# Side-chain replacements in an antibody Fv against an HMA domain-containing protein

The target is an HMA domain-containing protein: MAEQTRIIKIDGMTCGGCVASVHTATAGIDGLTTISIELADNQATVTFDDSLTSAEDIAAAIEDAGFDAIVVNS

The starting Fv, numbered sequentially along each chain: VH: EVQLVESGPALVKPTQTLTLTCSFSGFSLSTDKVGISWIRQPPGKALEWLALIVSKKYQPYITYSSSLKTRLTISKDTSKSQVVLTMTNMDPVDTATYYCARVRPLPHPQGPYFDLWGRGTLVTVSS VL: QPVLTQPPSASGTPGQRVTISCSGSSSNIGKYGVSWYQQVPGTAPKLLIYGNSDRPSGVPDRFSGSKSATSASLAISGLQSEDEADYYCAADIEDSEDLLVFGGGTKLTVL

A model of the two together, with the target as the first chain:
Amino acid sequence: MAEQTRIIKIDGMTCGGCVASVHTATAGIDGLTTISIELADNQATVTFDDSLTSAEDIAAAIEDAGFDAIVVNS
Amino acid sequence: EVQLVESGPALVKPTQTLTLTCSFSGFSLSTDKVGISWIRQPPGKALEWLALIVSKKYQPYITYSSSLKTRLTISKDTSKSQVVLTMTNMDPVDTATYYCARVRPLPHPQGPYFDLWGRGTLVTVSS
Amino acid sequence: QPVLTQPPSASGTPGQRVTISCSGSSSNIGKYGVSWYQQVPGTAPKLLIYGNSDRPSGVPDRFSGSKSATSASLAISGLQSEDEADYYCAADIEDSEDLLVFGGGTKLTVL
Repeated sequence: MAEQTRIIKIDGMTCGGCVASVHTATAGIDGLTTISIELADNQATVTFDDSLTSAEDIAAAIEDAGFDAIVVNS
Repeated sequence: EVQLVESGPALVKPTQTLTLTCSFSGFSLSTDKVGISWIRQPPGKALEWLALIVSKKYQPYITYSSSLKTRLTISKDTSKSQVVLTMTNMDPVDTATYYCARVRPLPHPQGPYFDLWGRGTLVTVSS
Repeated sequence: QPVLTQPPSASGTPGQRVTISCSGSSSNIGKYGVSWYQQVPGTAPKLLIYGNSDRPSGVPDRFSGSKSATSASLAISGLQSEDEADYYCAADIEDSEDLLVFGGGTKLTVL
């Protein structure tokens, strides 16, 4: 297994409830180790096991929560 | 049956640390994609949100009321279906009924809401 | 400083329609969903409305919610004596780390 760290830009994430919704939407993703979000940055930093998930899978879950999410090139 | 039950001391002395337990049943935090919050209400006053915990596989997401965060700690014990809140340095102004509530999200921009509340527990801080 | 302002009291007679307001701003009510909670004296709050206007199962359709760019309203039609309670609005806030904020509450008296 290999741990990866990637950045996902998230538009519309400007409130405490927004942050809570992203954490709730990603809570069940196997292989996601951490997700760090700062309101001022409009982005999440995700750490994950790339044998179990991907930054694209995590971004898709964030989009299902109603945000626009883009994986930033490494 | 789906429910939340608060437990803890009815009386606390000033400066002591309050420990409250929210026991939940009939649902799973991670499987049902819900969180647990604590909310308090001083006698005759408005509701005040205190803390949130969202269960995750490796590390929960935790956040606190910005005005009280230095005094609050929230944690979970999923083996017992319990969420625990501690609040340090209690003062008579902290006398309130303390509720735990289930937090359910909605797709942005609608945001979260509390769909299930415990009965509450009155905590009196003696002077 | 309270972010969401409600009138401290409201009243009506059985059968009437009563509206309870929740005044905020474009950065909370204008942008985010509003929820409403009913609290009968001596009991825990109960969810009444979420997502501005949706009712959970078991809440009668005589309760309805709506909002404008800076204000939300809870309407109660066919007022009944058991509607006597405190009512709270809640909404998220732009650029705040807090999960949400409650309004100050409105005590509804049924005359």

All structures here are computed, so every effect on binding is a prediction rather than a measurement.

## Heavy L52K + H108Q

Heavy L52, in CDR-H2, grazes target A20. Heavy H108, in CDR-H3, hydrogen-bonds to the backbone of target G12 and A65 and rests against target G66 and F67. Replacing both gives a large predicted loss, and the starting design remains the current lead. No reliable binding pose emerges. A lysine charge may be costly so near the interface, or the histidine ring may be missed, but this variant cannot separate the two.

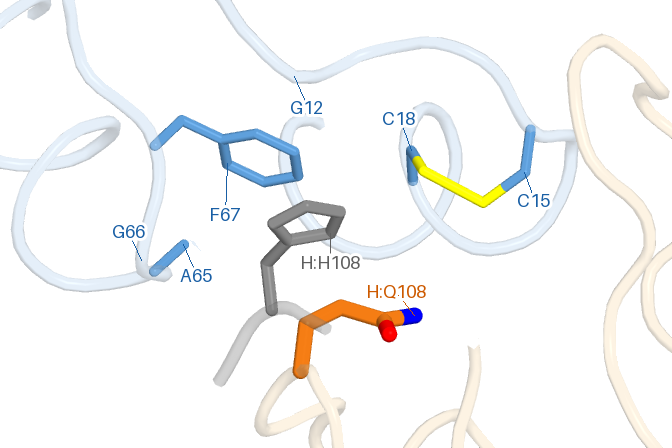
Heavy H108Q laid onto the earlier pose, with the old side chain gray, the new one orange, and target residues including G12, A65 and F67 blue. Here and below, any dashes link polar atoms that lie close in one sampled model; the text counts only contacts that most of the models share.

## Light L99N

Light L99, in CDR-L3, lightly brushes target G16, G17 and A20. With asparagine the modelled interaction gets much weaker, so leucine stays. The Fv has no dependable placement, which suggests that a polar amide cannot supply some hydrophobic support that leucine provides.

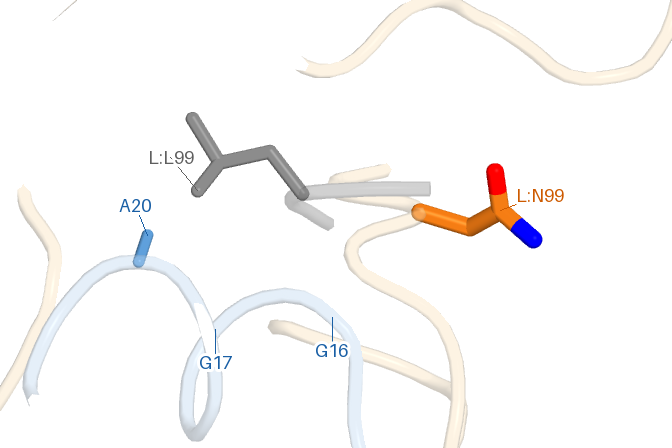
Light L99N laid onto the earlier pose, beside target G16, G17 and A20.

## Light Y32F

Light Y32, in CDR-L1, hydrogen-bonds to target T14 and lies against target C15. Removing its hydroxyl leaves predicted binding about the same, and the current lead keeps tyrosine. Phenylalanine preserves the C15 contact without the hydrogen bond, so that bond appears to contribute little.

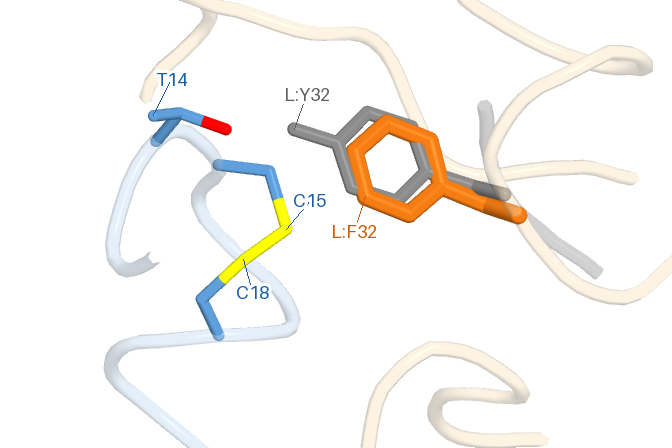
Light Y32F with target T14, C15 and C18.

## Heavy P105N

Heavy P105, in CDR-H3, sits against the helical target residue T24. Asparagine brings a large predicted loss and is dropped. There is no trustworthy pose to inspect, but proline restricts the backbone and may hold this long loop in a shape that fits.

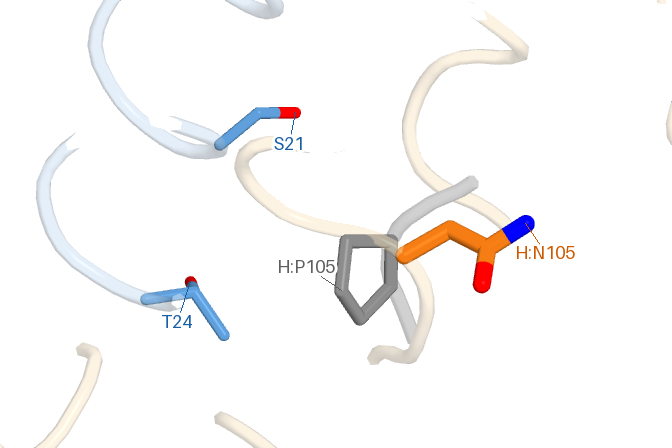
Heavy P105N laid onto the earlier pose, near target S21 and T24.

## Heavy K33H

Heavy K33, in CDR-H1, only just reaches target T24 and A25. The modelled interaction gets stronger with histidine, and this variant becomes the current lead. The ring skims target T24, A27 and G28 at the end of the helix. A shorter, mostly neutral side chain may sit more comfortably there, though such faint contacts do not explain the gain.

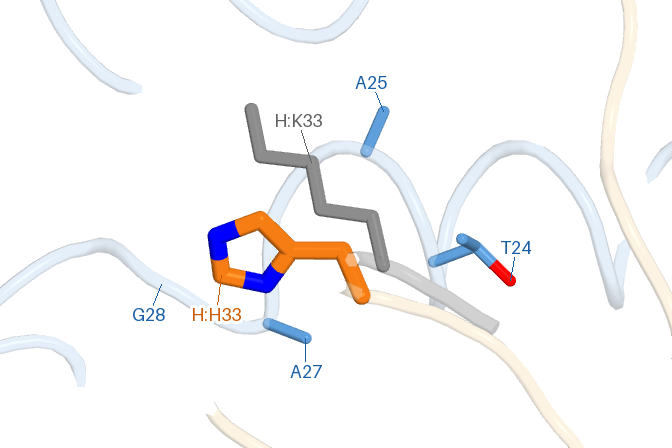
Heavy K33H with target T24, A25, A27 and G28.

## Heavy K56T

Heavy K56, in CDR-H2, hydrogen-bonds to target H23 and leans on target A27. Threonine yields a large predicted gain and joins heavy H33 in the current lead.

Heavy T56 keeps only the A27 contact. Its neighbour heavy Y58, however, now hydrogen-bonds to both the side chain and backbone of target H23 and meets target T26. The likely explanation is that removing the long lysine lets the tyrosine settle against the helix.

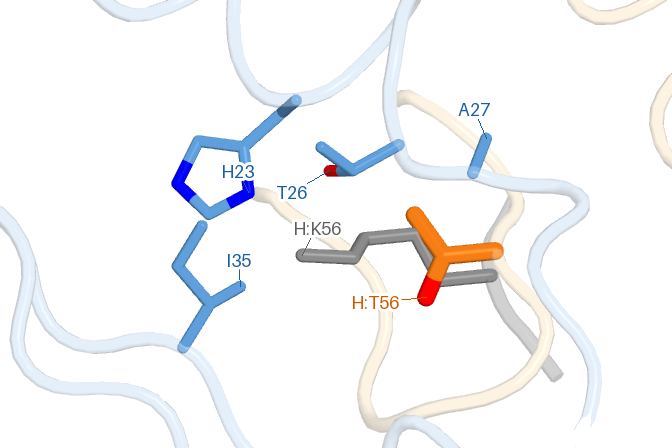
Heavy K56T with target H23, T26, A27 and I35.

## Heavy T56V

Heavy T56 rests on target A27, and valine offers nearly the same shape with a methyl in place of the hydroxyl. The result is a large predicted loss, so threonine is retained.

Valine still touches A27, but heavy K57 loses its backbone hydrogen bond to that residue and its contact with target G28. Heavy Y58 also loses its bond to the target H23 backbone. Being short is apparently not enough: the hydroxyl probably helps organize the loop.

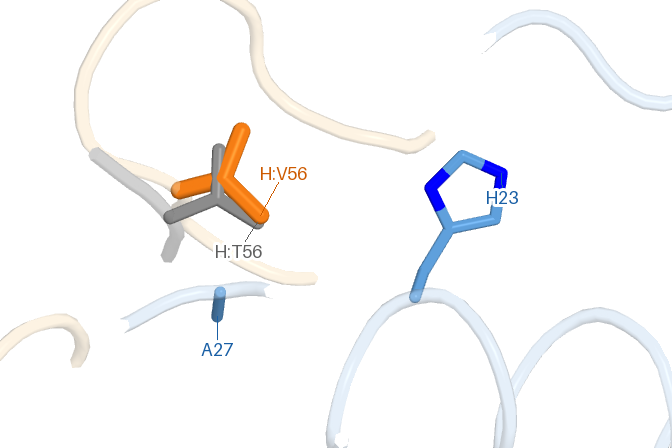
Heavy T56V with target H23 and A27.

## Light I93E

Light I93, in CDR-L3, makes glancing contact with target T14, C15 and G16. The modelled interaction is essentially unchanged by glutamate, which is not carried forward. It remains at the fringe of target T14 and C15, where a charge can presumably stay solvated.

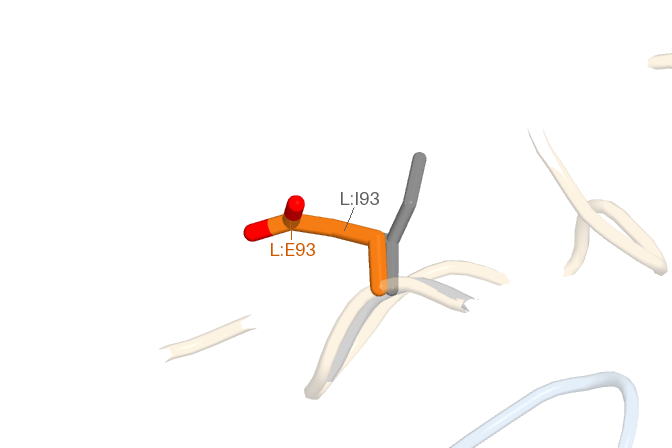
Light I93E, with no target residue near enough to be drawn.

## Heavy Y61V + light D92L

Heavy Y61, in CDR-H2, covers target V19, A20 and H23. Light D92, in CDR-L3, touches target C15 and hydrogen-bonds to the backbone of target G17. Together the replacements make the modelled interaction much weaker, and neither is kept.

Valine reaches only H23, while leucine contacts C15 and G17 without the hydrogen bond. Heavy Y58 also loses its bonds to H23. New contacts appear, between light Y32 and target C18 and between the backbones of light L99 and target G17, but evidently do not compensate. Reduced aromatic coverage, the missing carboxylate or both could be responsible.

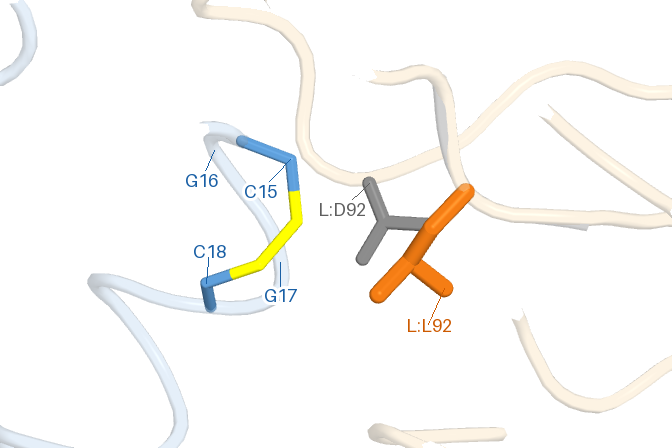
Light D92L with target C15, G16, G17 and C18.

## Heavy H108G + P112S

In the current lead, heavy H108 shares a backbone hydrogen bond with target A65 and lies on target G66 and F67. Heavy P112, also in CDR-H3, touches target G17. This pair produces a predicted gain, and both replacements enter the current lead.

Glycine preserves the A65 bond, and serine hydrogen-bonds to the G17 backbone. Heavy P109 now settles onto target G12 and F67, while heavy P105 reaches target S21. The loop seems to reseat with less bulk and a new polar anchor, although neither replacement can be credited alone.

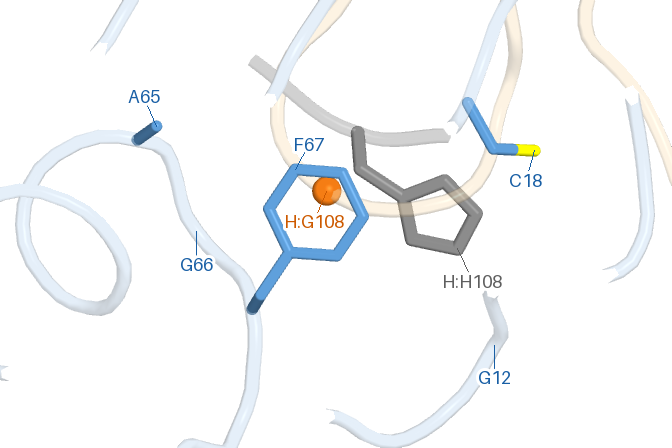
Heavy H108G with target G12, C18, A65, G66 and F67.

## Heavy G111N

Heavy G111, in CDR-H3, passes close to target C15, G17, C18 and S21 with little contact. The modelled interaction weakens sharply with asparagine, so glycine stays. The new side chain finds no stable partner, heavy P109 leaves target G12 and F67, and light Y32 leaves target C18. Probably there is no room for it, or the turn needs a backbone conformation that favors glycine.

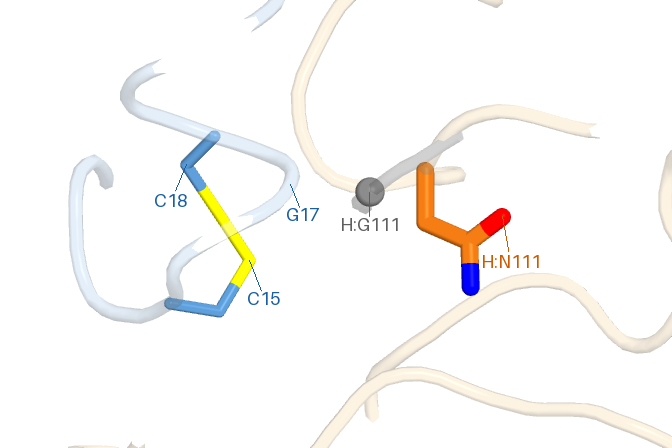
Heavy G111N with target C15, G17 and C18.

## Light L99T

Light L99 now grazes just target G17 and A20. Threonine causes a large predicted loss, leaving the current lead as it is. As with asparagine, no reliable pose is found. Both smaller, polar replacements point to a structural role for leucine that its sparse target contacts do not reveal.

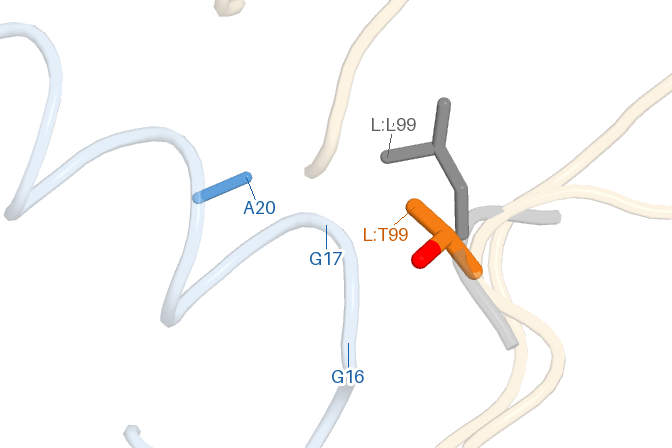
Light L99T laid onto the earlier pose, beside target G16, G17 and A20.

## Heavy P109W

Heavy P109, in CDR-H3, nestles against target G12 and F67. With tryptophan the predicted loss is large, and proline is kept.

The indole reaches widely, touching target I10, G12, M13, C18, V22, I62 and F67, and the residue hydrogen-bonds to the target D11 backbone. Meanwhile heavy G108 loses its bond to target A65. Pushing a bulky ring toward the target's core may displace the loop at a cost the added contacts cannot repay.

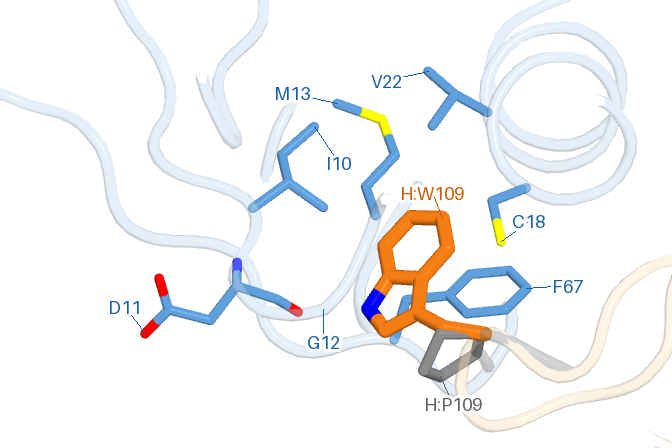
Heavy P109W with target residues including I10, M13, V22 and F67.

## Heavy G108F + light D92E

Heavy G108 bonds through its backbone to target A65, while light D92 touches target C15 and bonds to the target G17 backbone. The modelled interaction gets weaker in this variant, and the current lead stands.

Phenylalanine keeps the A65 bond and covers target G66 and F67, but heavy P109 loses target G12 and F67, much as when histidine occupies heavy 108. Glutamate touches C15 and G17 without the hydrogen bond, perhaps because it is too long. Either change could account for the loss.

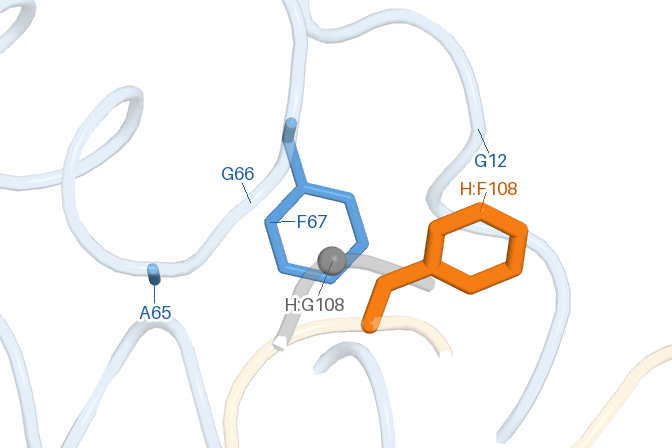
Heavy G108F with target G12, A65, G66 and F67.

## Heavy G108D

Here heavy G108, with its backbone bond to target A65, is replaced alone. A large predicted loss follows, and aspartate is set aside. It makes no persistent target contact. Since histidine and phenylalanine both keep the A65 bond, size is an unlikely cause. A negative charge near backbone carbonyls and target F67 is more plausible.

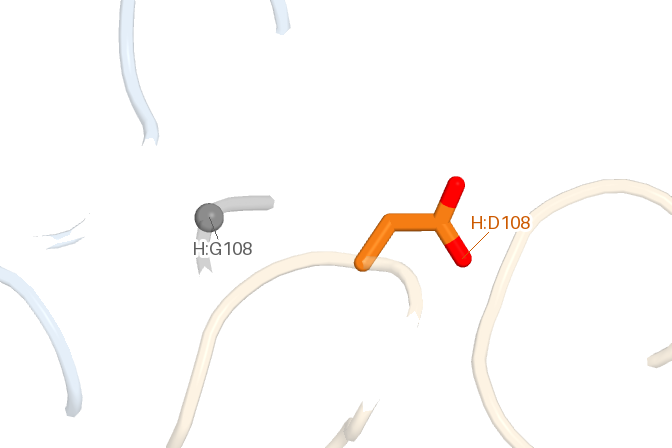
Heavy G108D with the old binder laid onto the new pose and no target residue near enough to be drawn.

## The final design

The best design overall carries heavy K33H + K56T + H108G + P112S, with the light chain unchanged. It shows a large predicted gain over the start, and its interface is modelled with confidence.

Its sequence: VH: EVQLVESGPALVKPTQTLTLTCSFSGFSLSTDHVGISWIRQPPGKALEWLALIVSTKYQPYITYSSSLKTRLTISKDTSKSQVVLTMTNMDPVDTATYYCARVRPLPGPQGSYFDLWGRGTLVTVSS VL: QPVLTQPPSASGTPGQRVTISCSGSSSNIGKYGVSWYQQVPGTAPKLLIYGNSDRPSGVPDRFSGSKSATSASLAISGLQSEDEADYYCAADIEDSEDLLVFGGGTKLTVL

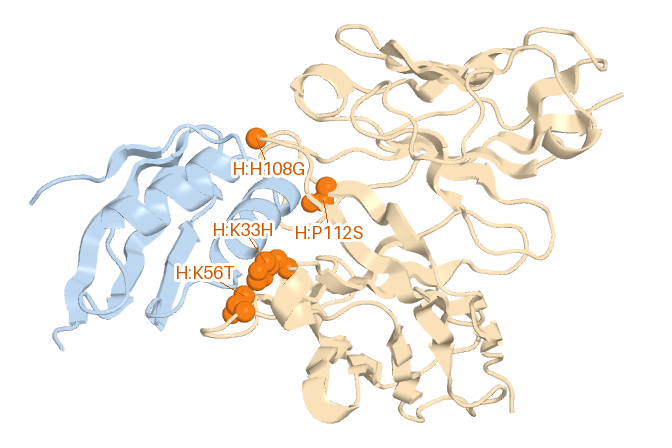
The final complex, with the target pale blue, the binder pale orange and side chains that differ from the start as orange spheres.

## What this target wants from a binder

Along the target's V19 to I35 stretch, the predictions favor tyrosines at heavy 58 and 61, with threonine rather than lysine or valine at heavy 56. Heavy K57 supplies a salt bridge to target D30, and histidine is preferred to lysine at heavy 33, beside target A27.

In CDR-H3 they favor compact residues: prolines at heavy 105 and 109, against the target helix and target F67 respectively, and glycine at heavy 111. Heavy G108 and S112, favored as a pair, bond to the backbone of target A65 and G17.

Around target T14 to C18, the preferred designs keep an aromatic ring at light 32, aspartate at light 92, backbone bonds from light D95 and S96, and leucine at light 99. The light Y32 hydroxyl appears dispensable, and light 93 tolerates glutamate.

The predictions argue against small polar residues at light 99, negative charge at heavy 108, asparagine at heavy 105 and extra bulk at heavy 109 or 111. They tend to favor side chains that let neighbouring residues seat well, even when those side chains touch less of the target themselves.